# Substitutions in a minibinder against a Sellimonas HPr family phosphocarrier protein

The target is an HPr family phosphocarrier protein from Sellimonas.

Target sequence: MIQLAVRFRQNEDVPKFVDIVEKLPYHADLTSGKRVVDAKSLLGVFALSKASRLKLSIYANYTDIDPSHLNCLAEFSGKKSESDRQEIA

Starting binder: NSEEEVLKKILIKMLLELLKEEFEDKGVIEDLKKNLEKLSIKELVILARYAFKRAKRKGIMNKIIKKIEKRFKRFVKEELPEYLEELEEN

Structure prediction before any mutation:
Amino acid sequence: MIQLAVRFRQNEDVPKFVDIVEKLPYHADLTSGKRVVDAKSLLGVFALSKASRLKLSIYANYTDIDPSHLNCLAEFSGKKSESDRQEIA
Amino acid sequence: NSEEEVLKKILIKMLLELLKEEFEDKGVIEDLKKNLEKLSIKELVILARYAFKRAKRKGIMNKIIKKIEKRFKRFVKEELPEYLEELEEN
């Protein structure tokens, strides 16, 4: 399972994010604390979009996912530091 | 108060109905409502365009159309007249 910290800087980021995640052939969830939505749901993601500490969980192995999709998601990175990427996954 | 407020309430109600087709979690529904109420009418229209385009693409449009028709008819019958009366008074 791949986990990424997420932050939306403007409302237009949400449709862009969902378009990318929707193309993944894997299930994905967006979480904030105990609240969970399908990351392929525009309105679900928008509902959580103003919350802090958003995390994208992609139900795939790093060896299975196309690196270009991960690169597309970098635009929505929640942190520029390394703190969240290693310790949680 | 204004025609924009009426349109905004209609769009918010329609978007909440779309979300209820995907989730039953009242907390998520309430969070969406709060976030939608903060948008300008222009931002809300843009979001609504994306939301309806995706519902059509996901093949859930027939079920949504029937449910929206039923709830929209109820809104027009029961709630919209009150909004229109408020506009006339202001």

All structures and effects described here come from computation, not from experiment.

## Step 1: p.Gly27Glu + p.Arg54Ile

Q: Is predicted binding gained or reduced with p.Gly27Glu + p.Arg54Ile?

A: Neither; it is about unchanged, and the starting design remains the baseline. In binder helix 2, Glu27 forms a salt bridge with target Arg35, which glycine only grazed. In helix 3, Ile54 keeps arginine's contact with target Leu42 but loses Val18 and the salt bridge to Asp19. Gain and loss may cancel.

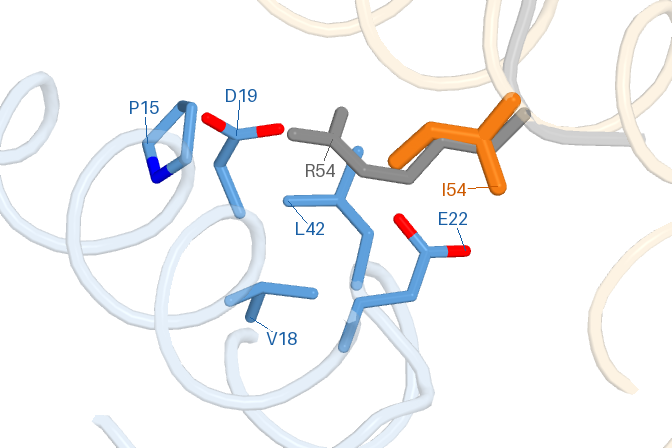
Close-up of p.Arg54Ile, with the old side chain gray, the new one orange, and target residues including Val18, Asp19 and Leu42 blue. Dashes in these pictures mark polar contacts in a single prediction; the description keeps to bonds found in a majority of the models.

## Step 2: p.Leu36Phe + p.Lys58Ile

Q: Would p.Leu36Phe + p.Lys58Ile likely compromise the binder's hold on the target?

A: Yes, severely, according to the prediction, so both are dropped. Binder Leu36, in helix 2, rests against target Phe46, while Lys58, in helix 3, just brushes target Glu22 and Lys40. The variant cannot be placed reliably on the target. A ring at 36 might crowd Phe46, but either substitution could be responsible.

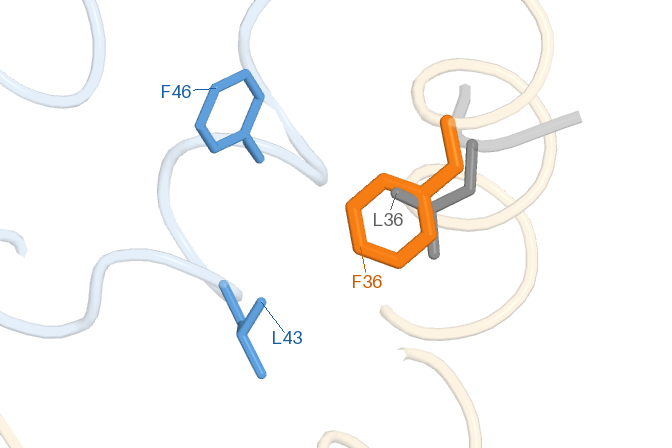
Close-up of p.Leu36Phe with target Leu43 and Phe46.

## Step 3: p.Leu47Glu

Q: What verdict would you give p.Leu47Glu for binding the target?

A: Strongly unfavourable; predicted binding plunges, and the baseline stands. Binder Leu47, in helix 3, nestles against target Leu42 and Phe46. With glutamate, no trustworthy arrangement of the complex emerges. A carboxylate is costly to remove from water, and these nonpolar neighbours presumably offer nothing in return.

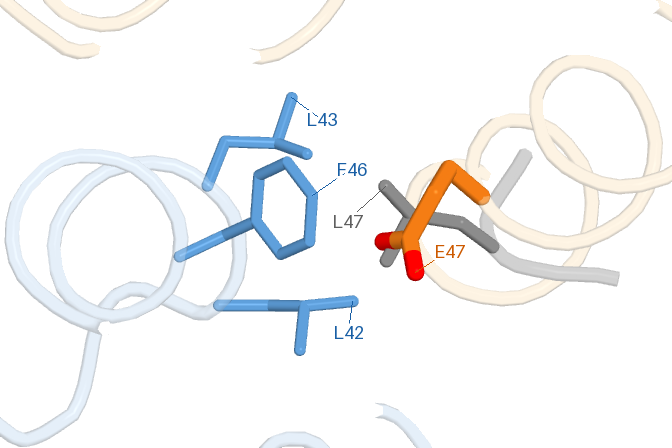
Close-up of p.Leu47Glu with target Leu42, Leu43 and Phe46.

## Step 4: p.Leu19Ile + p.Glu22Arg

Q: True or false: p.Leu19Ile + p.Glu22Arg would boost the binder's predicted affinity.

A: False; it stays about level, and neither is kept. Both lie in binder helix 1. Ile19 touches target Leu43 as leucine did. Arg22 retains the hydrogen bond to target Ser41 and adds a salt bridge to Asp38. However, neighbouring binder Phe23 lets go of target Val37, Asp38 and Ser41, perhaps offsetting the new pairing.

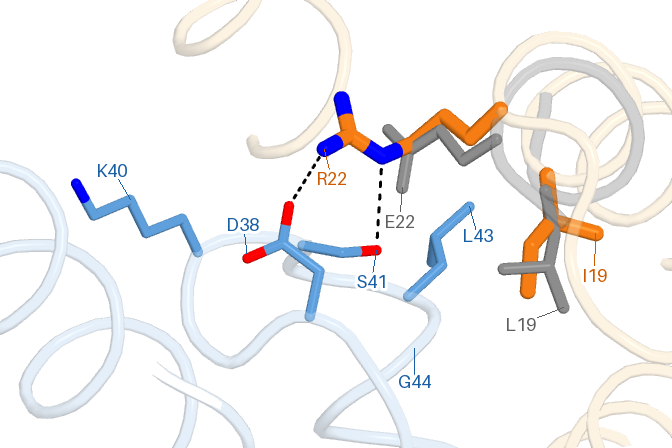
Close-up of p.Leu19Ile + p.Glu22Arg with target Asp38, Ser41 and Leu43.

## Step 5: p.Asn1Ser + p.Arg54Gln

Q: Does computed binding rise or fall with p.Asn1Ser + p.Arg54Gln?

A: It rises, and this pair enters the baseline. Binder residue 1 has no lasting target contact in either form. Gln54 gives up arginine's contacts with target Val18 and Asp19, keeps Leu42, touches Glu22, and hydrogen bonds to the backbone of Lys40 and Leu42. An amide can both donate and accept hydrogen bonds, making this a plausible source of the gain, although neither substitution is tested alone.

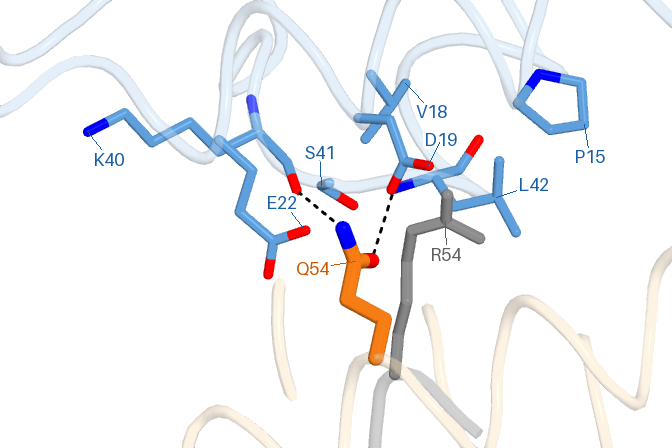
Close-up of p.Arg54Gln with target Asp19, Glu22, Lys40 and Leu42.

## Step 6: p.Leu39Tyr

Q: Is p.Leu39Tyr likely to loosen the binder's hold?

A: Yes, the modelled hold is far weaker, so leucine stays. From a binder loop, Tyr39 keeps leucine's contact with target Phe46, reaches Lys50 and hydrogen bonds to Ser49. Yet binder Asn35 and Leu36 stop packing against Phe46, and binder Leu32 leaves target Leu43. The larger ring seems to make its contacts at its neighbours' expense.

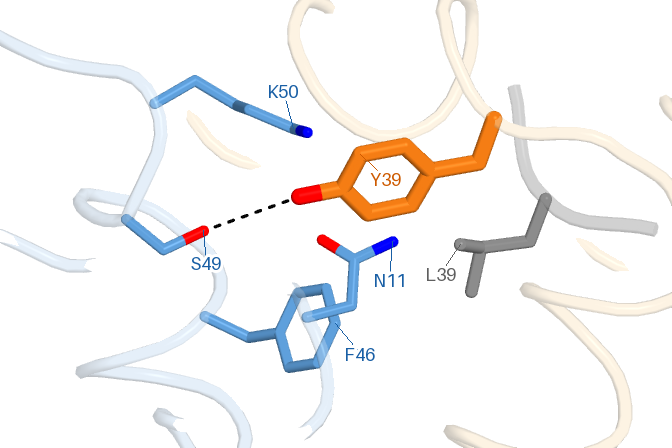
Close-up of p.Leu39Tyr with target Phe46, Ser49 and Lys50.

## Step 7: p.Leu15Gln + p.Leu32Tyr

Q: What is your verdict on p.Leu15Gln + p.Leu32Tyr?

A: Unfavourable; predicted binding goes down, and the pair is discarded. In binder helix 1, Gln15 loses leucine's contact with target Leu43. In helix 2, Tyr32 still meets target Leu43, Phe46 and Ala47, but binder Val28 parts from target Val37. Polarity at 15, bulk at 32, or both may disturb this hydrophobic cluster.

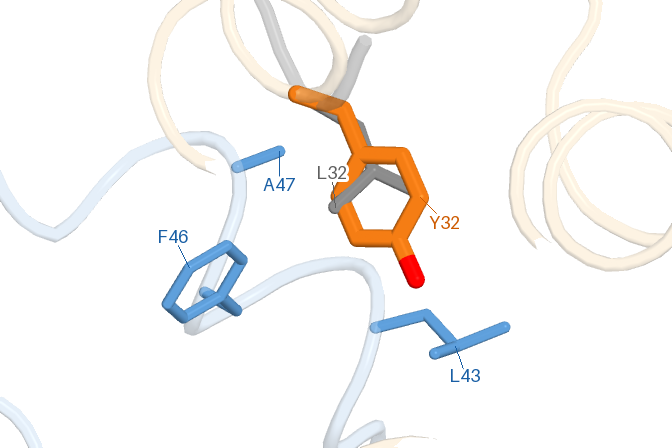
Close-up of p.Leu32Tyr with target Leu43, Phe46 and Ala47.

## Step 8: p.Asn35Asp

Q: True or false: p.Asn35Asp would raise the modelled affinity.

A: False; it falls sharply, so asparagine is retained. Binder Asn35, in helix 2, lies against target Phe46 and hydrogen bonds to the backbone of Phe46 and Ala47. Aspartate only skims these residues and target Lys50. Though nearly identical in shape, it lacks the amide's hydrogen bond donor, which the target's backbone carbonyls probably need.

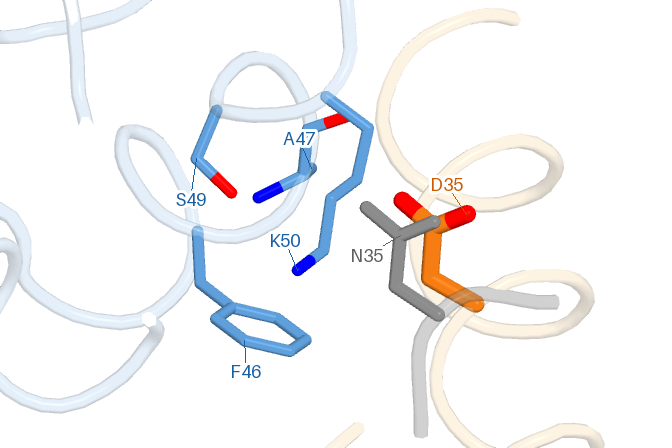
Close-up of p.Asn35Asp with target Phe46, Ala47 and Lys50.

## Step 9: p.Leu32Phe + p.Gln54Arg

Q: Is predicted binding gained or reduced with p.Leu32Phe + p.Gln54Arg?

A: Greatly reduced, and the baseline holds. Binder Phe32 keeps leucine's partners, target Leu43, Phe46 and Ala47, but binder Leu15 and Ala51 both lose target Leu43. Restoring Arg54 exchanges glutamine's backbone hydrogen bonds for salt bridges to target Asp19 and Glu22. Crowding at 32 and the missing hydrogen bonds may both contribute.

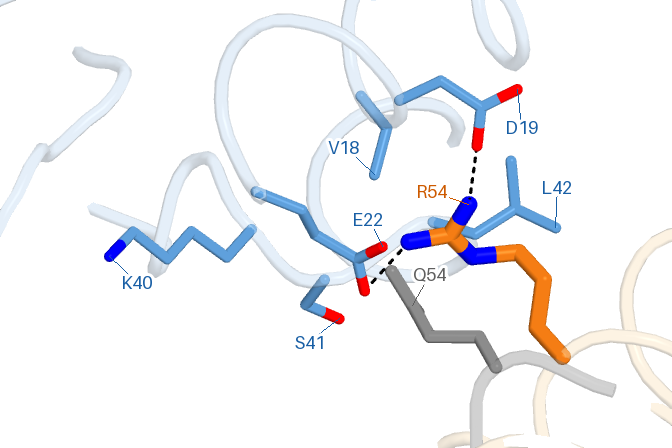
Close-up of p.Gln54Arg with target Asp19, Glu22, Lys40 and Leu42.

## Step 10: p.Leu47Asp

Q: Would p.Leu47Asp likely compromise the binder's hold?

A: Yes, the computed hold weakens drastically, and the substitution is rejected. Where binder Leu47 sits against target Leu42 and Phe46, the shorter aspartate scarcely reaches Leu42 and misses Phe46. As with glutamate, an acid appears ill suited to this oily patch.

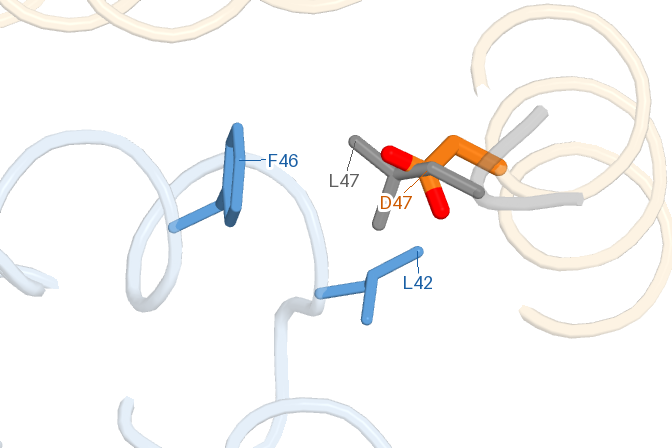
Close-up of p.Leu47Asp with target Leu42 and Phe46.

## Step 11: p.Leu19Asn + p.Leu47Ala

Q: What verdict does p.Leu19Asn + p.Leu47Ala deserve?

A: Unfavourable; expected binding declines, and both leucines stay. Binder Asn19 still touches target Leu43, while Ala47 keeps target Phe46 but loses Leu42. The binder shifts, breaking its Asp31 salt bridge with target Arg35 and bringing its Lys38 near that same positive charge. Removing hydrophobic bulk may unseat it, though the two effects cannot be separated.

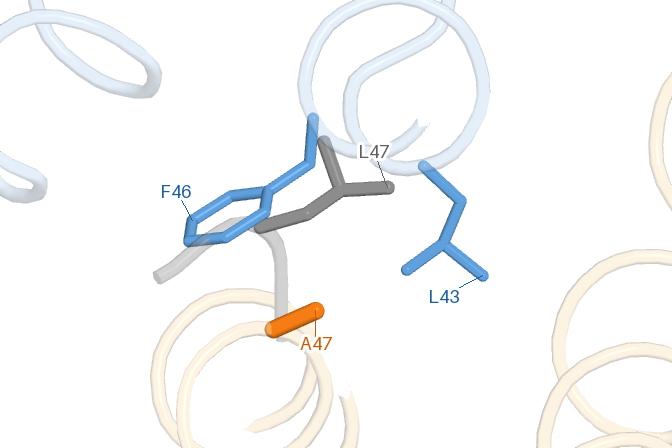
Close-up of p.Leu47Ala with target Leu43 and Phe46, the old binder overlaid on the new pose.

## Step 12: p.Asp31Trp + p.Arg57His

Q: True or false: p.Asp31Trp + p.Arg57His would boost predicted affinity.

A: False; it drops steeply, and neither is adopted. In binder helix 2, Trp31 merely leans on target Arg35, where aspartate made a salt bridge. In helix 3, His57 loses arginine's salt bridge to target Glu22. The binder moves, and its Leu15 and Leu18 leave target Leu43. These charge pairs may help position it, although neither is removed alone.

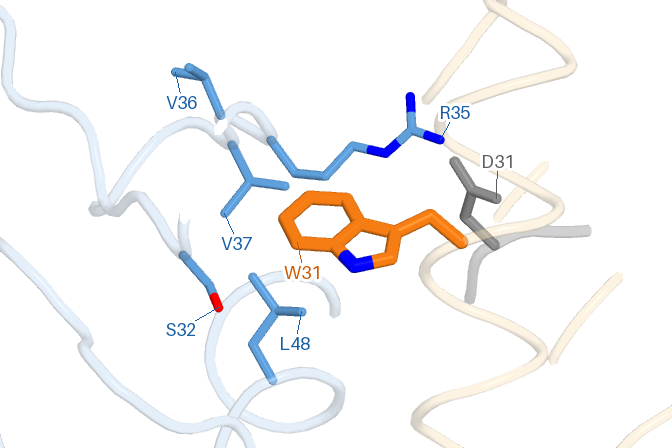
Close-up of p.Asp31Trp with target Arg35, Val36 and Val37, the old binder overlaid on the new pose.

## Step 13: p.Leu39Phe + p.Leu47Glu

Q: Does modelled binding improve or decline with p.Leu39Phe + p.Leu47Glu?

A: It declines heavily, leaving the baseline as it is. Binder Phe39 keeps target Phe46 and adds Lys50, while Glu47 touches Phe46 but loses Leu42. Binder Leu32 also detaches from target Leu43 and Phe46. Glu47 was very damaging alone in the starting design, so this result says little about Phe39 itself.

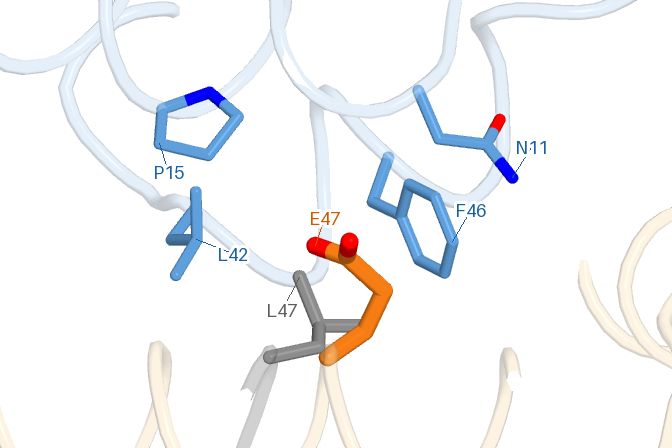
Close-up of p.Leu47Glu with target Asn11, Leu42 and Phe46.

## Step 14: p.Leu32Glu

Q: Is p.Leu32Glu likely to weaken the binder's hold?

A: Yes, the hold is predicted to slacken, so leucine remains. Binder Glu32 preserves the contacts with target Leu43, Phe46 and Ala47 and adds a hydrogen bond to the Ala47 backbone. That bond probably cannot repay the cost of putting a charge among hydrophobic side chains.

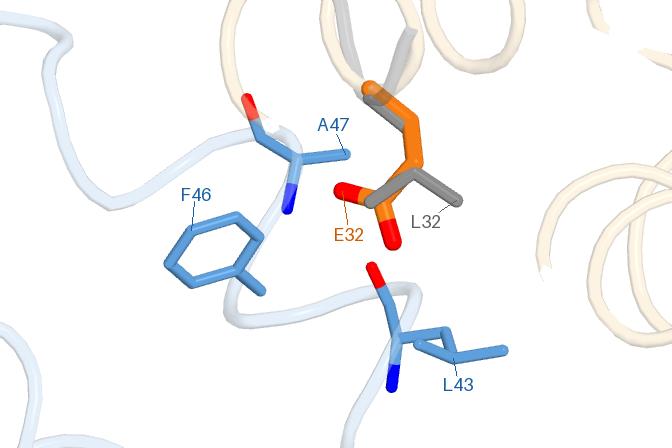
Close-up of p.Leu32Glu with target Leu43, Phe46 and Ala47.

## Step 15: p.Tyr50Met

Q: What verdict would you give p.Tyr50Met?

A: Favourable; predicted binding goes up, and Met50 joins Ser1 and Gln54 in the baseline. Either side chain, projecting from binder helix 3, rests on target Pro15, and binder Leu32 actually loses target Leu43. Flexible methionine may fit the proline better than a rigid ring, but the contacts do not explain the gain.

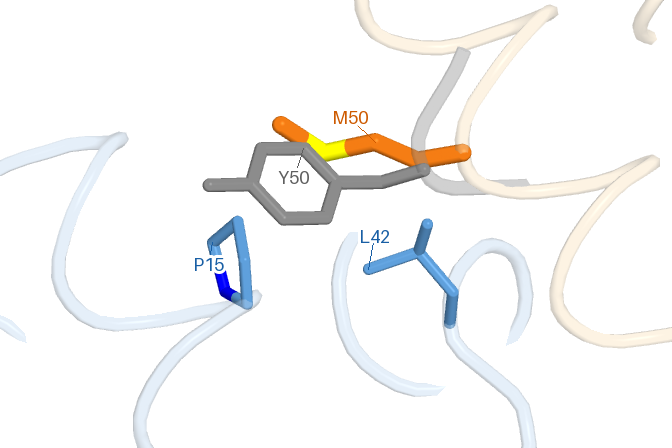
Close-up of p.Tyr50Met with target Pro15 and Leu42.

## Step 16: p.Leu19Tyr + p.Lys70Arg

Q: True or false: p.Leu19Tyr + p.Lys70Arg would increase computed affinity.

A: False; it is roughly level, and the baseline is kept. Binder residue 70, in helix 4, has no stable target contact before or after. Tyr19 meets target Leu43 as leucine did. Nearby, binder Leu32 swaps target Phe46 for Leu43, and binder Glu22 loses its hydrogen bond to target Ser41. Position 19 seems able to accommodate different large side chains.

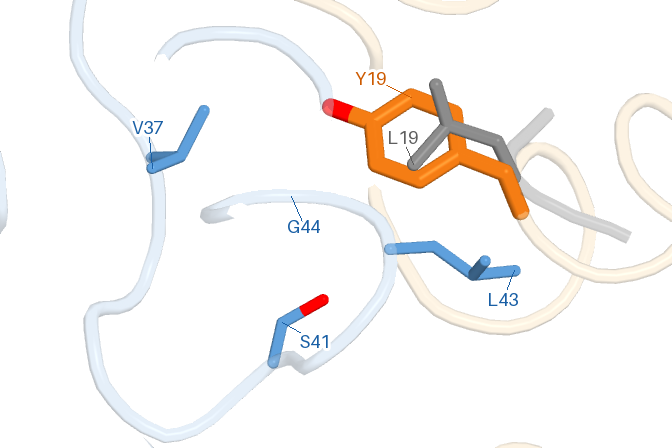
Close-up of p.Leu19Tyr with target Val37, Ser41 and Leu43.

## Step 17: p.Lys33Val

Q: Is predicted binding gained or reduced with p.Lys33Val?

A: Reduced, so lysine stays. Neither side chain, in binder helix 2, touches the target consistently, though adjacent Leu32 trades target Phe46 for Leu43. The contacts offer no clear explanation. Valine's branching suits helices poorly, so the effect may be indirect.

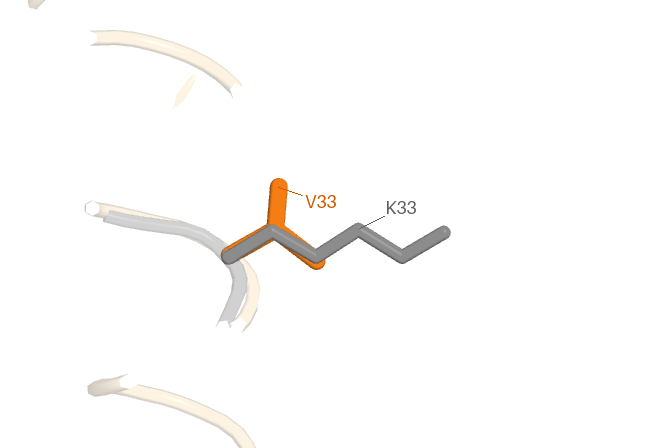
Close-up of p.Lys33Val, with no target residue near enough to be drawn.

## The final design

The best design carries p.Asn1Ser + p.Tyr50Met + p.Arg54Gln. It is predicted to bind far better than the starting design, and its interface is modelled with confidence.

Final binder: SSEEEVLKKILIKMLLELLKEEFEDKGVIEDLKKNLEKLSIKELVILARMAFKQAKRKGIMNKIIKKIEKRFKRFVKEELPEYLEELEEN

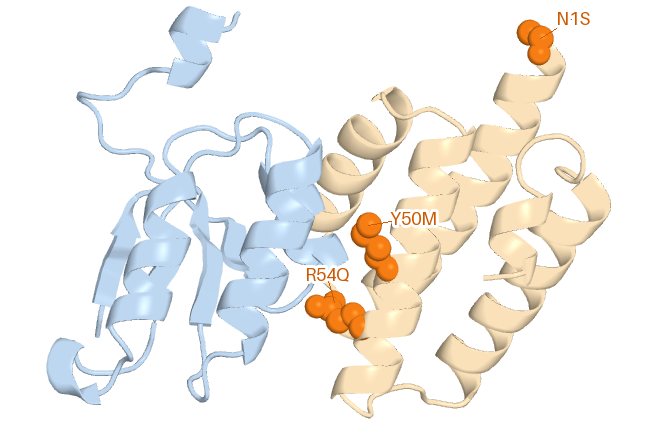
The whole final complex, with the target pale blue, the binder pale orange and the substituted side chains as orange spheres.

## What this target wants from a binder

The predictions favour aliphatic side chains around target Leu42, Leu43 and Phe46. Binder Leu47 meets all of these, Leu15, Leu18, Leu19 and Ala51 cover Leu43, and Leu32, Leu36 and Leu39 surround Phe46. Position 19 appears to tolerate isoleucine or tyrosine, while methionine is preferred to tyrosine at 50, against target Pro15.

They also favour amides facing the target's backbone: binder Asn35 at Phe46 and Ala47, and probably Gln54 at Lys40 and Leu42. Salt bridges from binder Asp31 to target Arg35, and from binder Arg57 to target Glu22, look worth preserving, though the extra ones tried bring no net gain.

The predictions argue against acids at binder positions 32, 35 and 47, tyrosine at 39 and valine at 33. Aromatic rings at 32 and 36 are also suspect, but appear only alongside other substitutions. A new contact seems to help only if the surrounding hydrophobic fit and backbone hydrogen bonds largely survive.